# Reshaping a minibinder against a DUF3347 protein

A tyrosine on one of the target's helices was the most distinctive residue of this site, with side chains from two binder helices gathered around it. The target was a DUF3347 domain-containing protein from Algoriphagus, possibly just one domain of it, and the binder had 68 residues. All structures and outcomes were computed rather than measured.

Target sequence: MRKSIFLIIGFFNFAFCFGQSDYVILSDQKRIDELISSKNIVEKSAKTVNLTKKEINLLEKLLKQSIDNYNDKLSESSKNYGRSEQFIELYQIKELKNYMVQYVPYLNDEGQKEVWINGFCNHAEPNWKTQIIYYLDGGNCVFNIRINLTTKKCLSIKTNNIA

Starting binder: MDEKKKKIFKKLMELVKDDEELEFATESAFLRFLVTGEITIEEIKKYAKDPKVLEDLKKIFEELKKLQ

A model of the two together, with the target as the first chain:
Amino acid sequence: MRKSIFLIIGFFNFAFCFGQSDYVILSDQKRIDELISSKNIVEKSAKTVNLTKKEINLLEKLLKQSIDNYNDKLSESSKNYGRSEQFIELYQIKELKNYMVQYVPYLNDEGQKEVWINGFCNHAEPNWKTQIIYYLDGGNCVFNIRINLTTKKCLSIKTNNIA
Amino acid sequence: MDEKKKKIFKKLMELVKDDEELEFATESAFLRFLVTGEITIEEIKKYAKDPKVLEDLKKIFEELKKLQ
């Protein structure tokens, strides 16, 4: 009964592969200028920047941690205030594999790399690899996250409203 | 801290208890504020047909914001 070592290794690799989302990196100033125009999501001085493979790996780790923390807080708030399963069902961020994800990296005023992250569950958006996909509602079908890669902090995390 | 927030929550729910859509919008705004730190009054504005109720809700959310 000591054959579990290869199963453990295989399981970790297998689970890791299943947890990955489809993503694109939109590294250009036009996308950043759109975010500046959209109610100052990012700073007016923000400038485009590229991400290295190491920075993408860090981003993916911080993204998962940010979502897990958000979902834990949502669950805790629901429990503390008698909130129904309906609220969690509408606003809990699902597994990342259920989303198309857009990363928009930029430099902030202090020269630190930050990433604005747009996740959405509609897989039929044909221009998502070149254009930011905007939705006004849809609850947990859309999430937006900002992460600072230098400080390793989640700066903001939310879903859309239902209506 | 938690007890003060619970009192605010009960105050909000009592104010909106007779309007199902406004009740859900108000509950959602409260709970999302606890998670995100952001007040999303726009949903409440959409459903709060009585300006006096909207004004009272705004005042209570400002009280909530001060507890951070």

That tyrosine, Tyr81, lay near Ser77, Arg83, Phe87 and Tyr91, while a strand and loop from Lys158 to Ala163 completed the site. Below, residues numbered 70 or higher are the target's, and lower numbers are the binder's. Each round modified the template, meaning the best design so far.

## The central helix and the target's aromatic rings

Round 1 put tyrosine in place of Lys6, which lay against Tyr81, and valine in place of Ser28, which grazed Phe87 and Tyr91. Within the binder, these changes did not appreciably alter predicted affinity. Tyr6 kept the Tyr81 contact and Val28 settled against both of its neighboring rings, but the added packing brought no clear benefit and neither was kept.

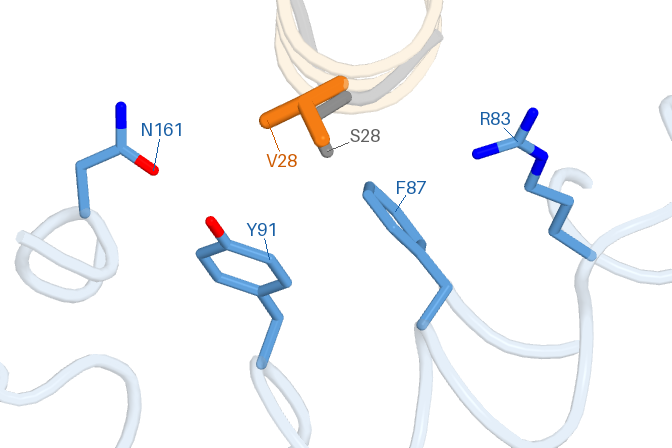
Valine (orange) in place of Ser28 (gray), with target residues Arg83, Phe87, Tyr91 and Asn161 in blue. Throughout, dashed lines are the polar contacts of just the one model drawn; some don't hold up in repeat predictions, and the text doesn't count them.

Round 2 tried isoleucine in place of Leu31, which rested on Ser77, Tyr81 and Phe87. Compared with the template, this was predicted to enhance affinity. Ile31 retained those partners and added Ser78, while Ser28 gained a hydrogen bond to Tyr91. The differently branched side chain probably fitted the hollow better, and it was carried forward.

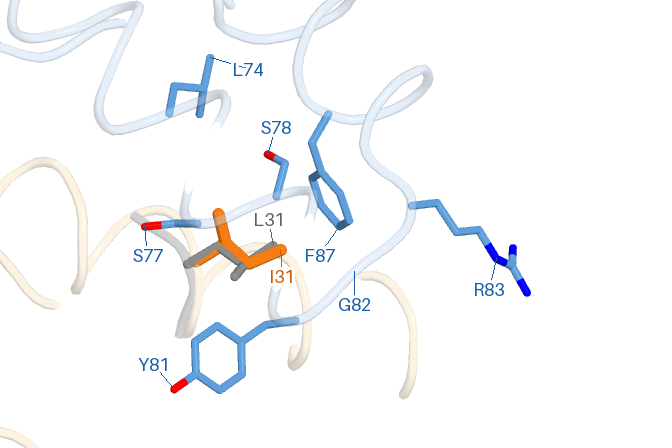
Isoleucine in place of Leu31, among Ser77, Ser78, Tyr81 and Phe87.

Round 3 combined valine in place of Arg32 with aspartate in place of Glu42. Arg32 had touched Tyr91 and hydrogen-bonded to Asn161 and the backbone of Thr159 and Asn160, whereas Glu42 had no stable partner. Predicted affinity worsened, and the pair was dropped. The variant could not be placed on the target with confidence. Valine's short reach was a plausible cause, although the two replacements were not separated.

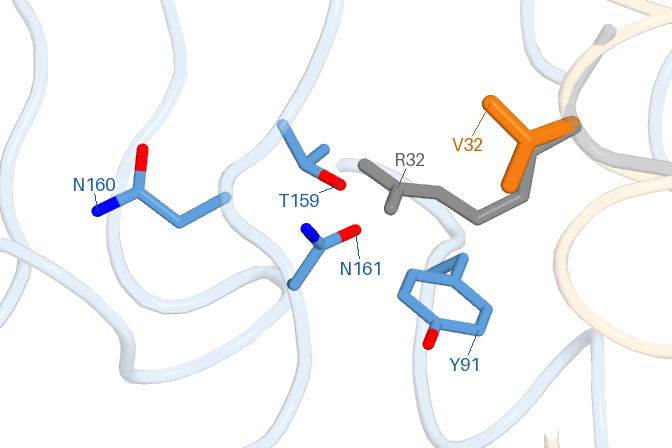
Valine in place of Arg32, overlaid on the earlier pose near Tyr91, Thr159, Asn160 and Asn161.

## The edge beside Ser77

Round 4 placed aspartate in place of Leu34, which contacted Ser77 and Tyr81. Modelling indicated that this helped binding. Asp34 hydrogen-bonded to Ser77, and elsewhere Glu23 formed a salt bridge with Arg83. A short acceptor apparently suited the serine hydroxyl better than a hydrocarbon did, and Asp34 joined the template.

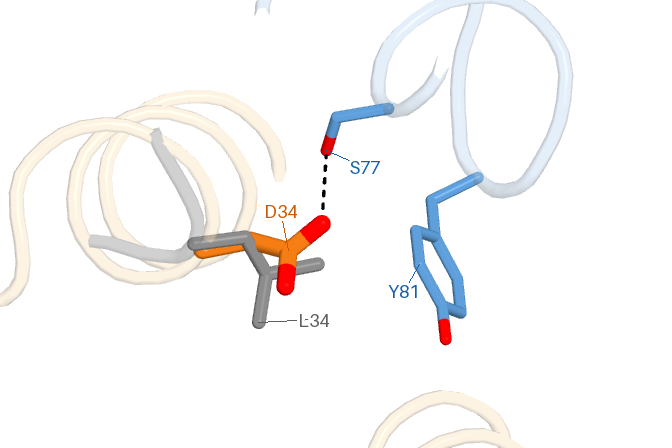
Aspartate in place of Leu34, beside Ser77 and Tyr81.

Round 5 introduced glutamate in place of Asp2, at the fringe of Tyr81, and tryptophan in place of Asp34, the partner of Ser77. Their predicted effect was to weaken binding greatly, so both were discarded. Glu2 remained peripheral, Trp34 only brushed Ser77, and the Glu23 salt bridge disappeared. Losing the serine hydrogen bond to a bulky ring was the likelier cause, though it was not tested alone.

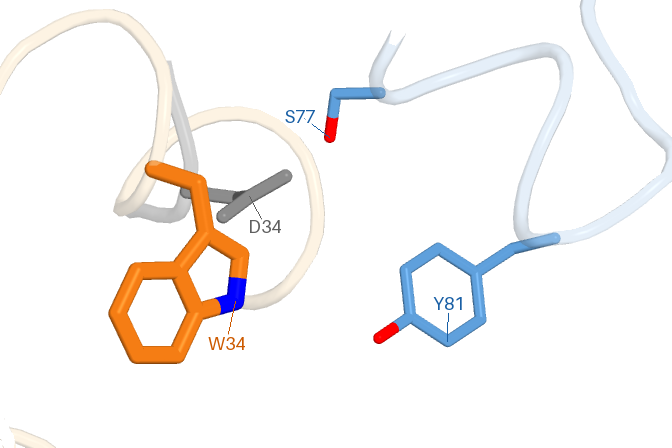
Tryptophan in place of Asp34, beside Ser77 and Tyr81.

## The target's strand and terminal loop

Round 6 paired methionine in place of Arg32, which spanned Tyr91 and the strand backbone, with asparagine in place of Glu43, which skimmed Asn161. The variant's predicted affinity was roughly maintained, and the template stood. Met32 still reached Tyr91 but lacked the backbone hydrogen bonds, while Asn43 leaned on Asn161. Opposing effects could have cancelled.

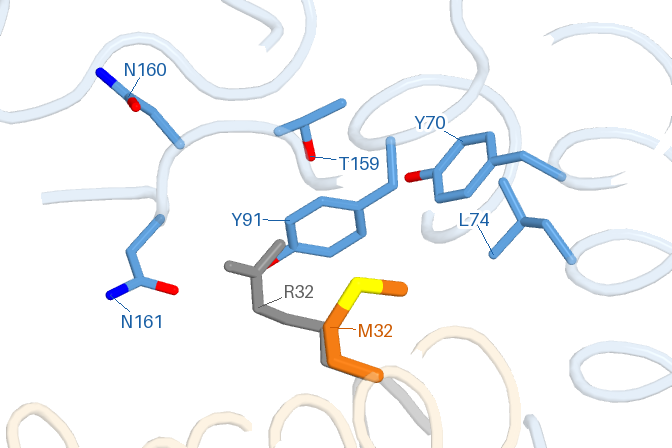
Methionine in place of Arg32, near Tyr91, Thr159, Asn160 and Asn161.

Round 7 isolated asparagine in place of Glu43, the loose neighbor of Asn161. This change increased the binder's predicted affinity and was retained. Asn43 hydrogen-bonded to the backbone of Ile162, probably because a short amide, able to donate and accept, suits an exposed main chain. The comparison suggested that Met32 had offset this benefit in round 6.

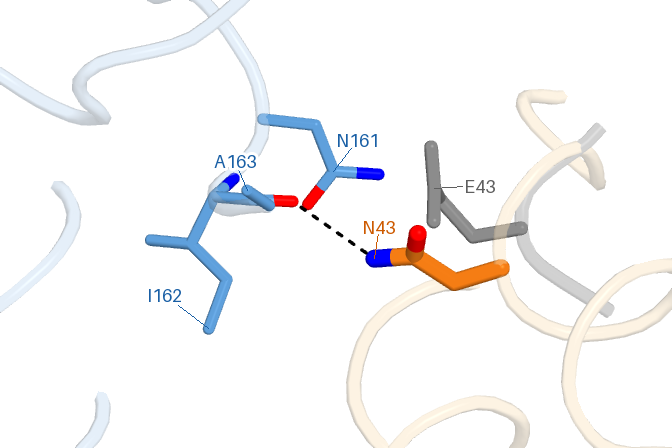
Asparagine in place of Glu43, alongside Asn161, Ile162 and Ala163.

## Around Arg83 and Phe87

Round 8 used alanine in place of Glu27, which touched Gly82 and Phe87 and formed a salt bridge with Arg83. It also put lysine in place of Tyr47, which had no consistent contact. Relative to the template, the pair was expected to enhance affinity, and both were kept. Ala27 nestled against Arg83, Lys47 lightly touched Ala163, and Phe24 gained Ile162. With Glu23 available to pair with Arg83, the bridge from Glu27 may have been dispensable, but neither replacement could be credited alone.

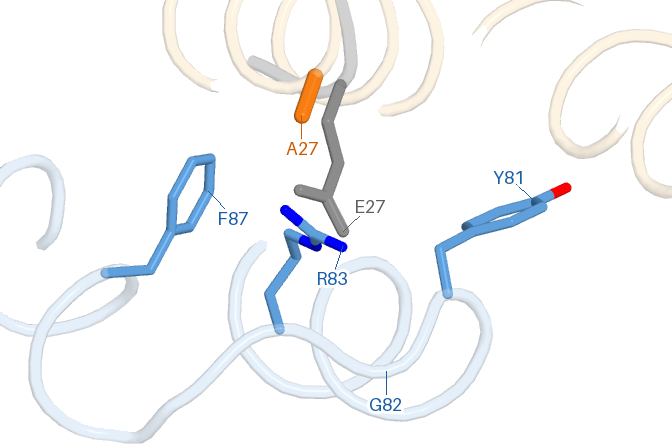
Alanine in place of Glu27, near Tyr81, Gly82, Arg83 and Phe87.

Round 9 tested asparagine in place of Ser28, which contacted Phe87 and hydrogen-bonded to Tyr91. Computed affinity held about steady, leaving the template unchanged. Asn28 preserved these interactions and added a hydrogen bond to Asn161, perhaps balanced by lost packing elsewhere, including Phe24 against Leu90.

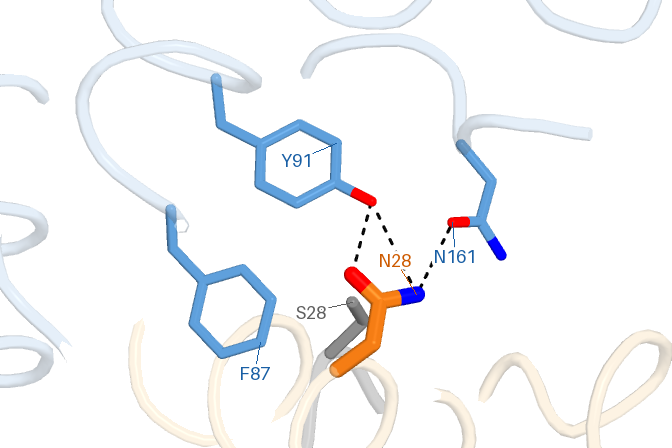
Asparagine in place of Ser28, near Phe87, Tyr91 and Asn161.

Round 10 set glutamate in place of Ile31, then seated among Ser77, Tyr81, Arg83 and Phe87. In the model, this hurt binding severely, and it was rejected. Glu31 formed a salt bridge with Arg83 but left Ser77 and Tyr81. The ion pair probably could not repay the cost of putting a charge in a largely aromatic hollow.

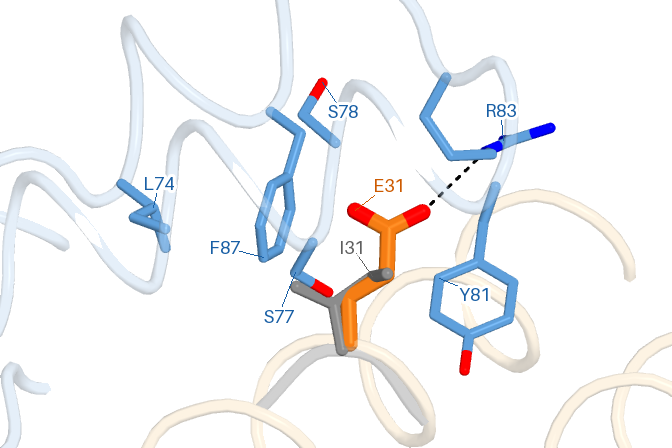
Glutamate in place of Ile31, among Ser77, Tyr81, Arg83 and Phe87.

Round 11 tried glutamine in place of Ala27, which sat against Arg83. The predicted effect was to leave binding much as it was, so alanine stayed. Gln27 hydrogen-bonded to Arg83 and the Tyr81 backbone, but Ile31 lost touch with Ser77 and Arg83, suggesting a trade of contacts.

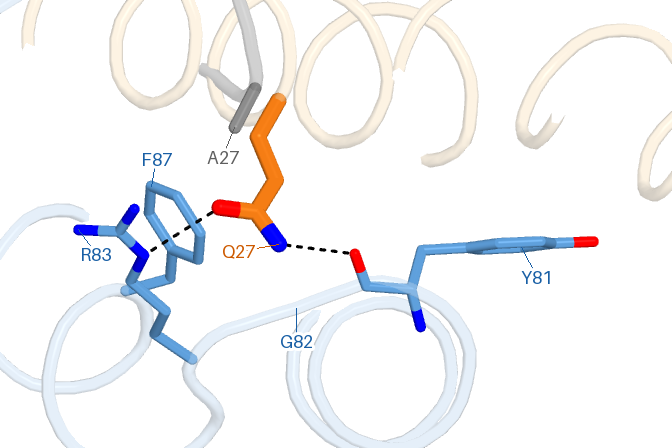
Glutamine in place of Ala27, near Tyr81, Arg83 and Phe87.

## Around Tyr81

Round 12 put leucine in place of Phe30, a packing partner of Tyr81. The variant's predicted affinity decreased sharply, and Phe30 was kept. Leu30 still touched Tyr81, and the small contact shifts elsewhere did not explain so large a loss. The broad phenyl ring may have covered the tyrosine better or braced the binder's own helices.

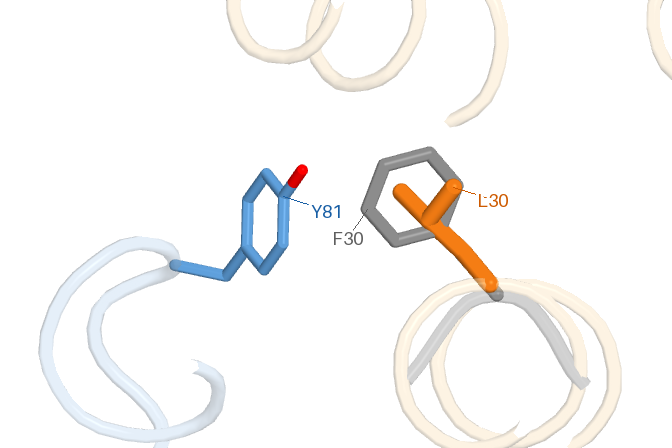
Leucine in place of Phe30, against Tyr81.

Round 13 combined arginine in place of Lys6 with arginine in place of Lys47, lysines that only grazed Tyr81 and Ala163, respectively. These changes scarcely altered the binder's predicted affinity and were not adopted. Arg6 brushed Asn80 and Tyr81, while Arg47 hydrogen-bonded to the Ala163 backbone. Such peripheral contacts may have been worth little in competition with water.

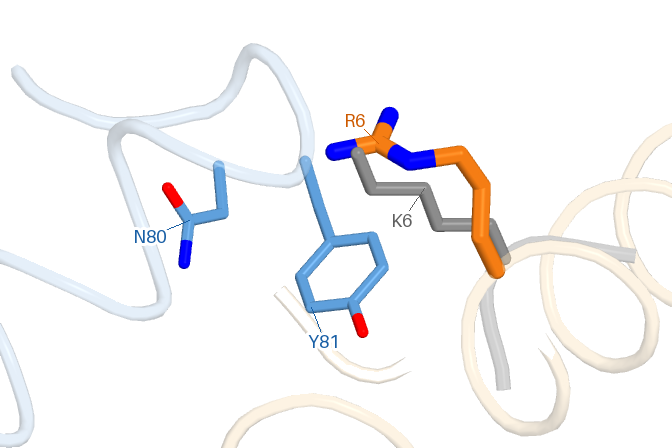
Arginine in place of Lys6, near Asn80 and Tyr81.

## Across the helical face

Round 14 tested leucine in place of Phe24, which lay on Phe87, Leu90 and Ile162. Compared with the template, it was predicted to roughly preserve affinity, and it was not carried forward. Leu24 lost Leu90 but held the others, so a nonpolar side chain without a ring seemed sufficient here.

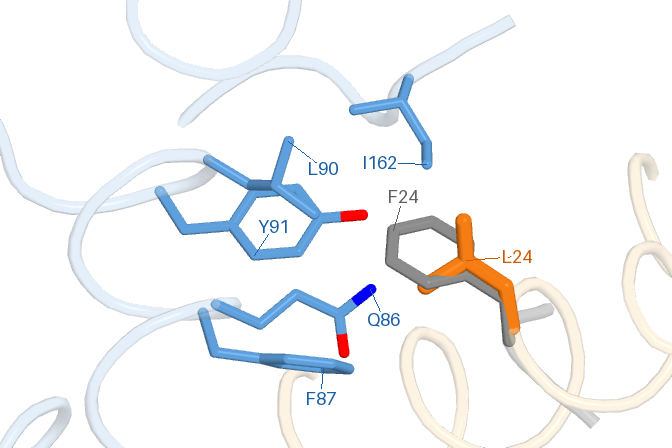
Leucine in place of Phe24, near Phe87, Leu90 and Ile162.

Round 15 placed asparagine in place of Arg32, which touched Tyr91 and Asn161 and bonded to the strand backbone. Predicted affinity worsened, so arginine remained. Asn32 found no lasting partner, and both Thr36 and Glu38 lost contact with Lys158. Like valine, asparagine was probably too short to cross the gap.

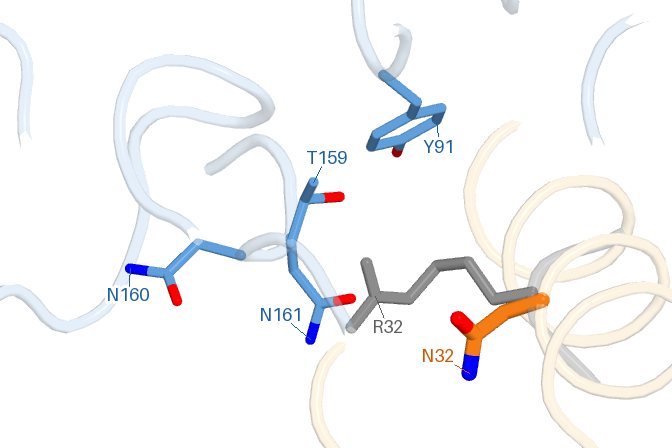
Asparagine in place of Arg32, near Tyr91, Thr159, Asn160 and Asn161.

Round 16 introduced phenylalanine in place of Lys6, at the margin of Tyr81. By prediction, this neither helped nor hurt binding appreciably, and the template stood. Phe6 lay against Tyr81, but as with tyrosine earlier, a ring at this edge apparently added little.

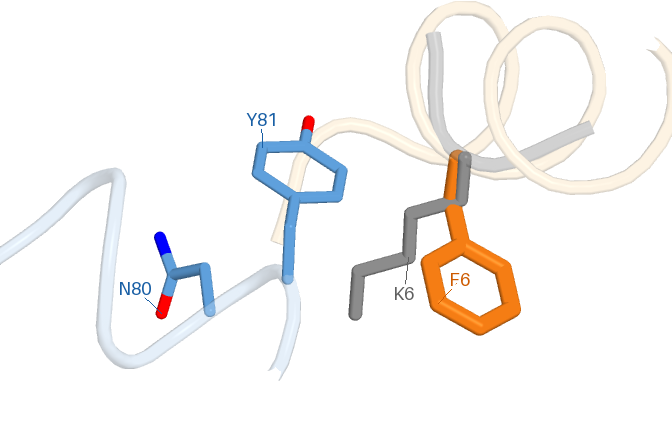
Phenylalanine in place of Lys6, near Asn80 and Tyr81.

Round 17 paired alanine in place of Ser28, which hydrogen-bonded to Tyr91, with methionine in place of Arg32, which bonded to the strand backbone. Their computed effect was to leave binding about the same, and neither was kept. The hydrogen bonds vanished, but Ala28 still contacted Phe87 and Tyr91, and Met32 reached Tyr91. Reach may therefore have mattered more than charge at position 32.

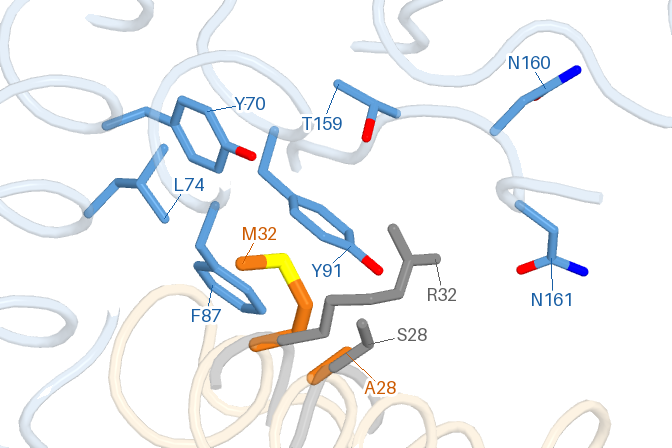
Alanine in place of Ser28 and methionine in place of Arg32, near Phe87, Tyr91 and Thr159 to Asn161.

## The whole interface

The best design was the template from round 8, carrying Ala27, Ile31, Asp34, Asn43 and Lys47. It was predicted to bind far better than the starting design, with a confidently modelled interface.

Final binder: MDEKKKKIFKKLMELVKDDEELEFATASAFIRFDVTGEITIENIKKKAKDPKVLEDLKKIFEELKKLQ

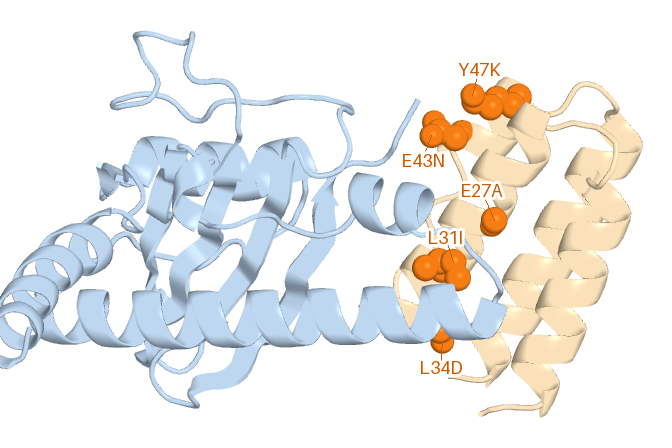
The final complex, with the target pale blue, the binder pale orange and side chains that differ from the start as orange spheres.

The predictions favored a nonpolar center on the binder, with phenylalanine at position 30 against Tyr81 and isoleucine at 31 between Tyr81 and Phe87. Position 32 called for a long side chain reaching Tyr91, with arginine also bonding to the strand. At the edges, short polar residues were preferred: aspartate at 34 for Ser77 and asparagine at 43 for the Ile162 backbone. Position 24 accepted either phenylalanine or leucine, and positions 6, 27 and 28 tolerated several residues.

The predictions argued against a negative charge at 31, leucine at 30, short side chains at 32 and probably a bulky ring at 34. An added hydrogen bond or salt bridge was no assurance of better predicted binding, especially when it came at the expense of central packing.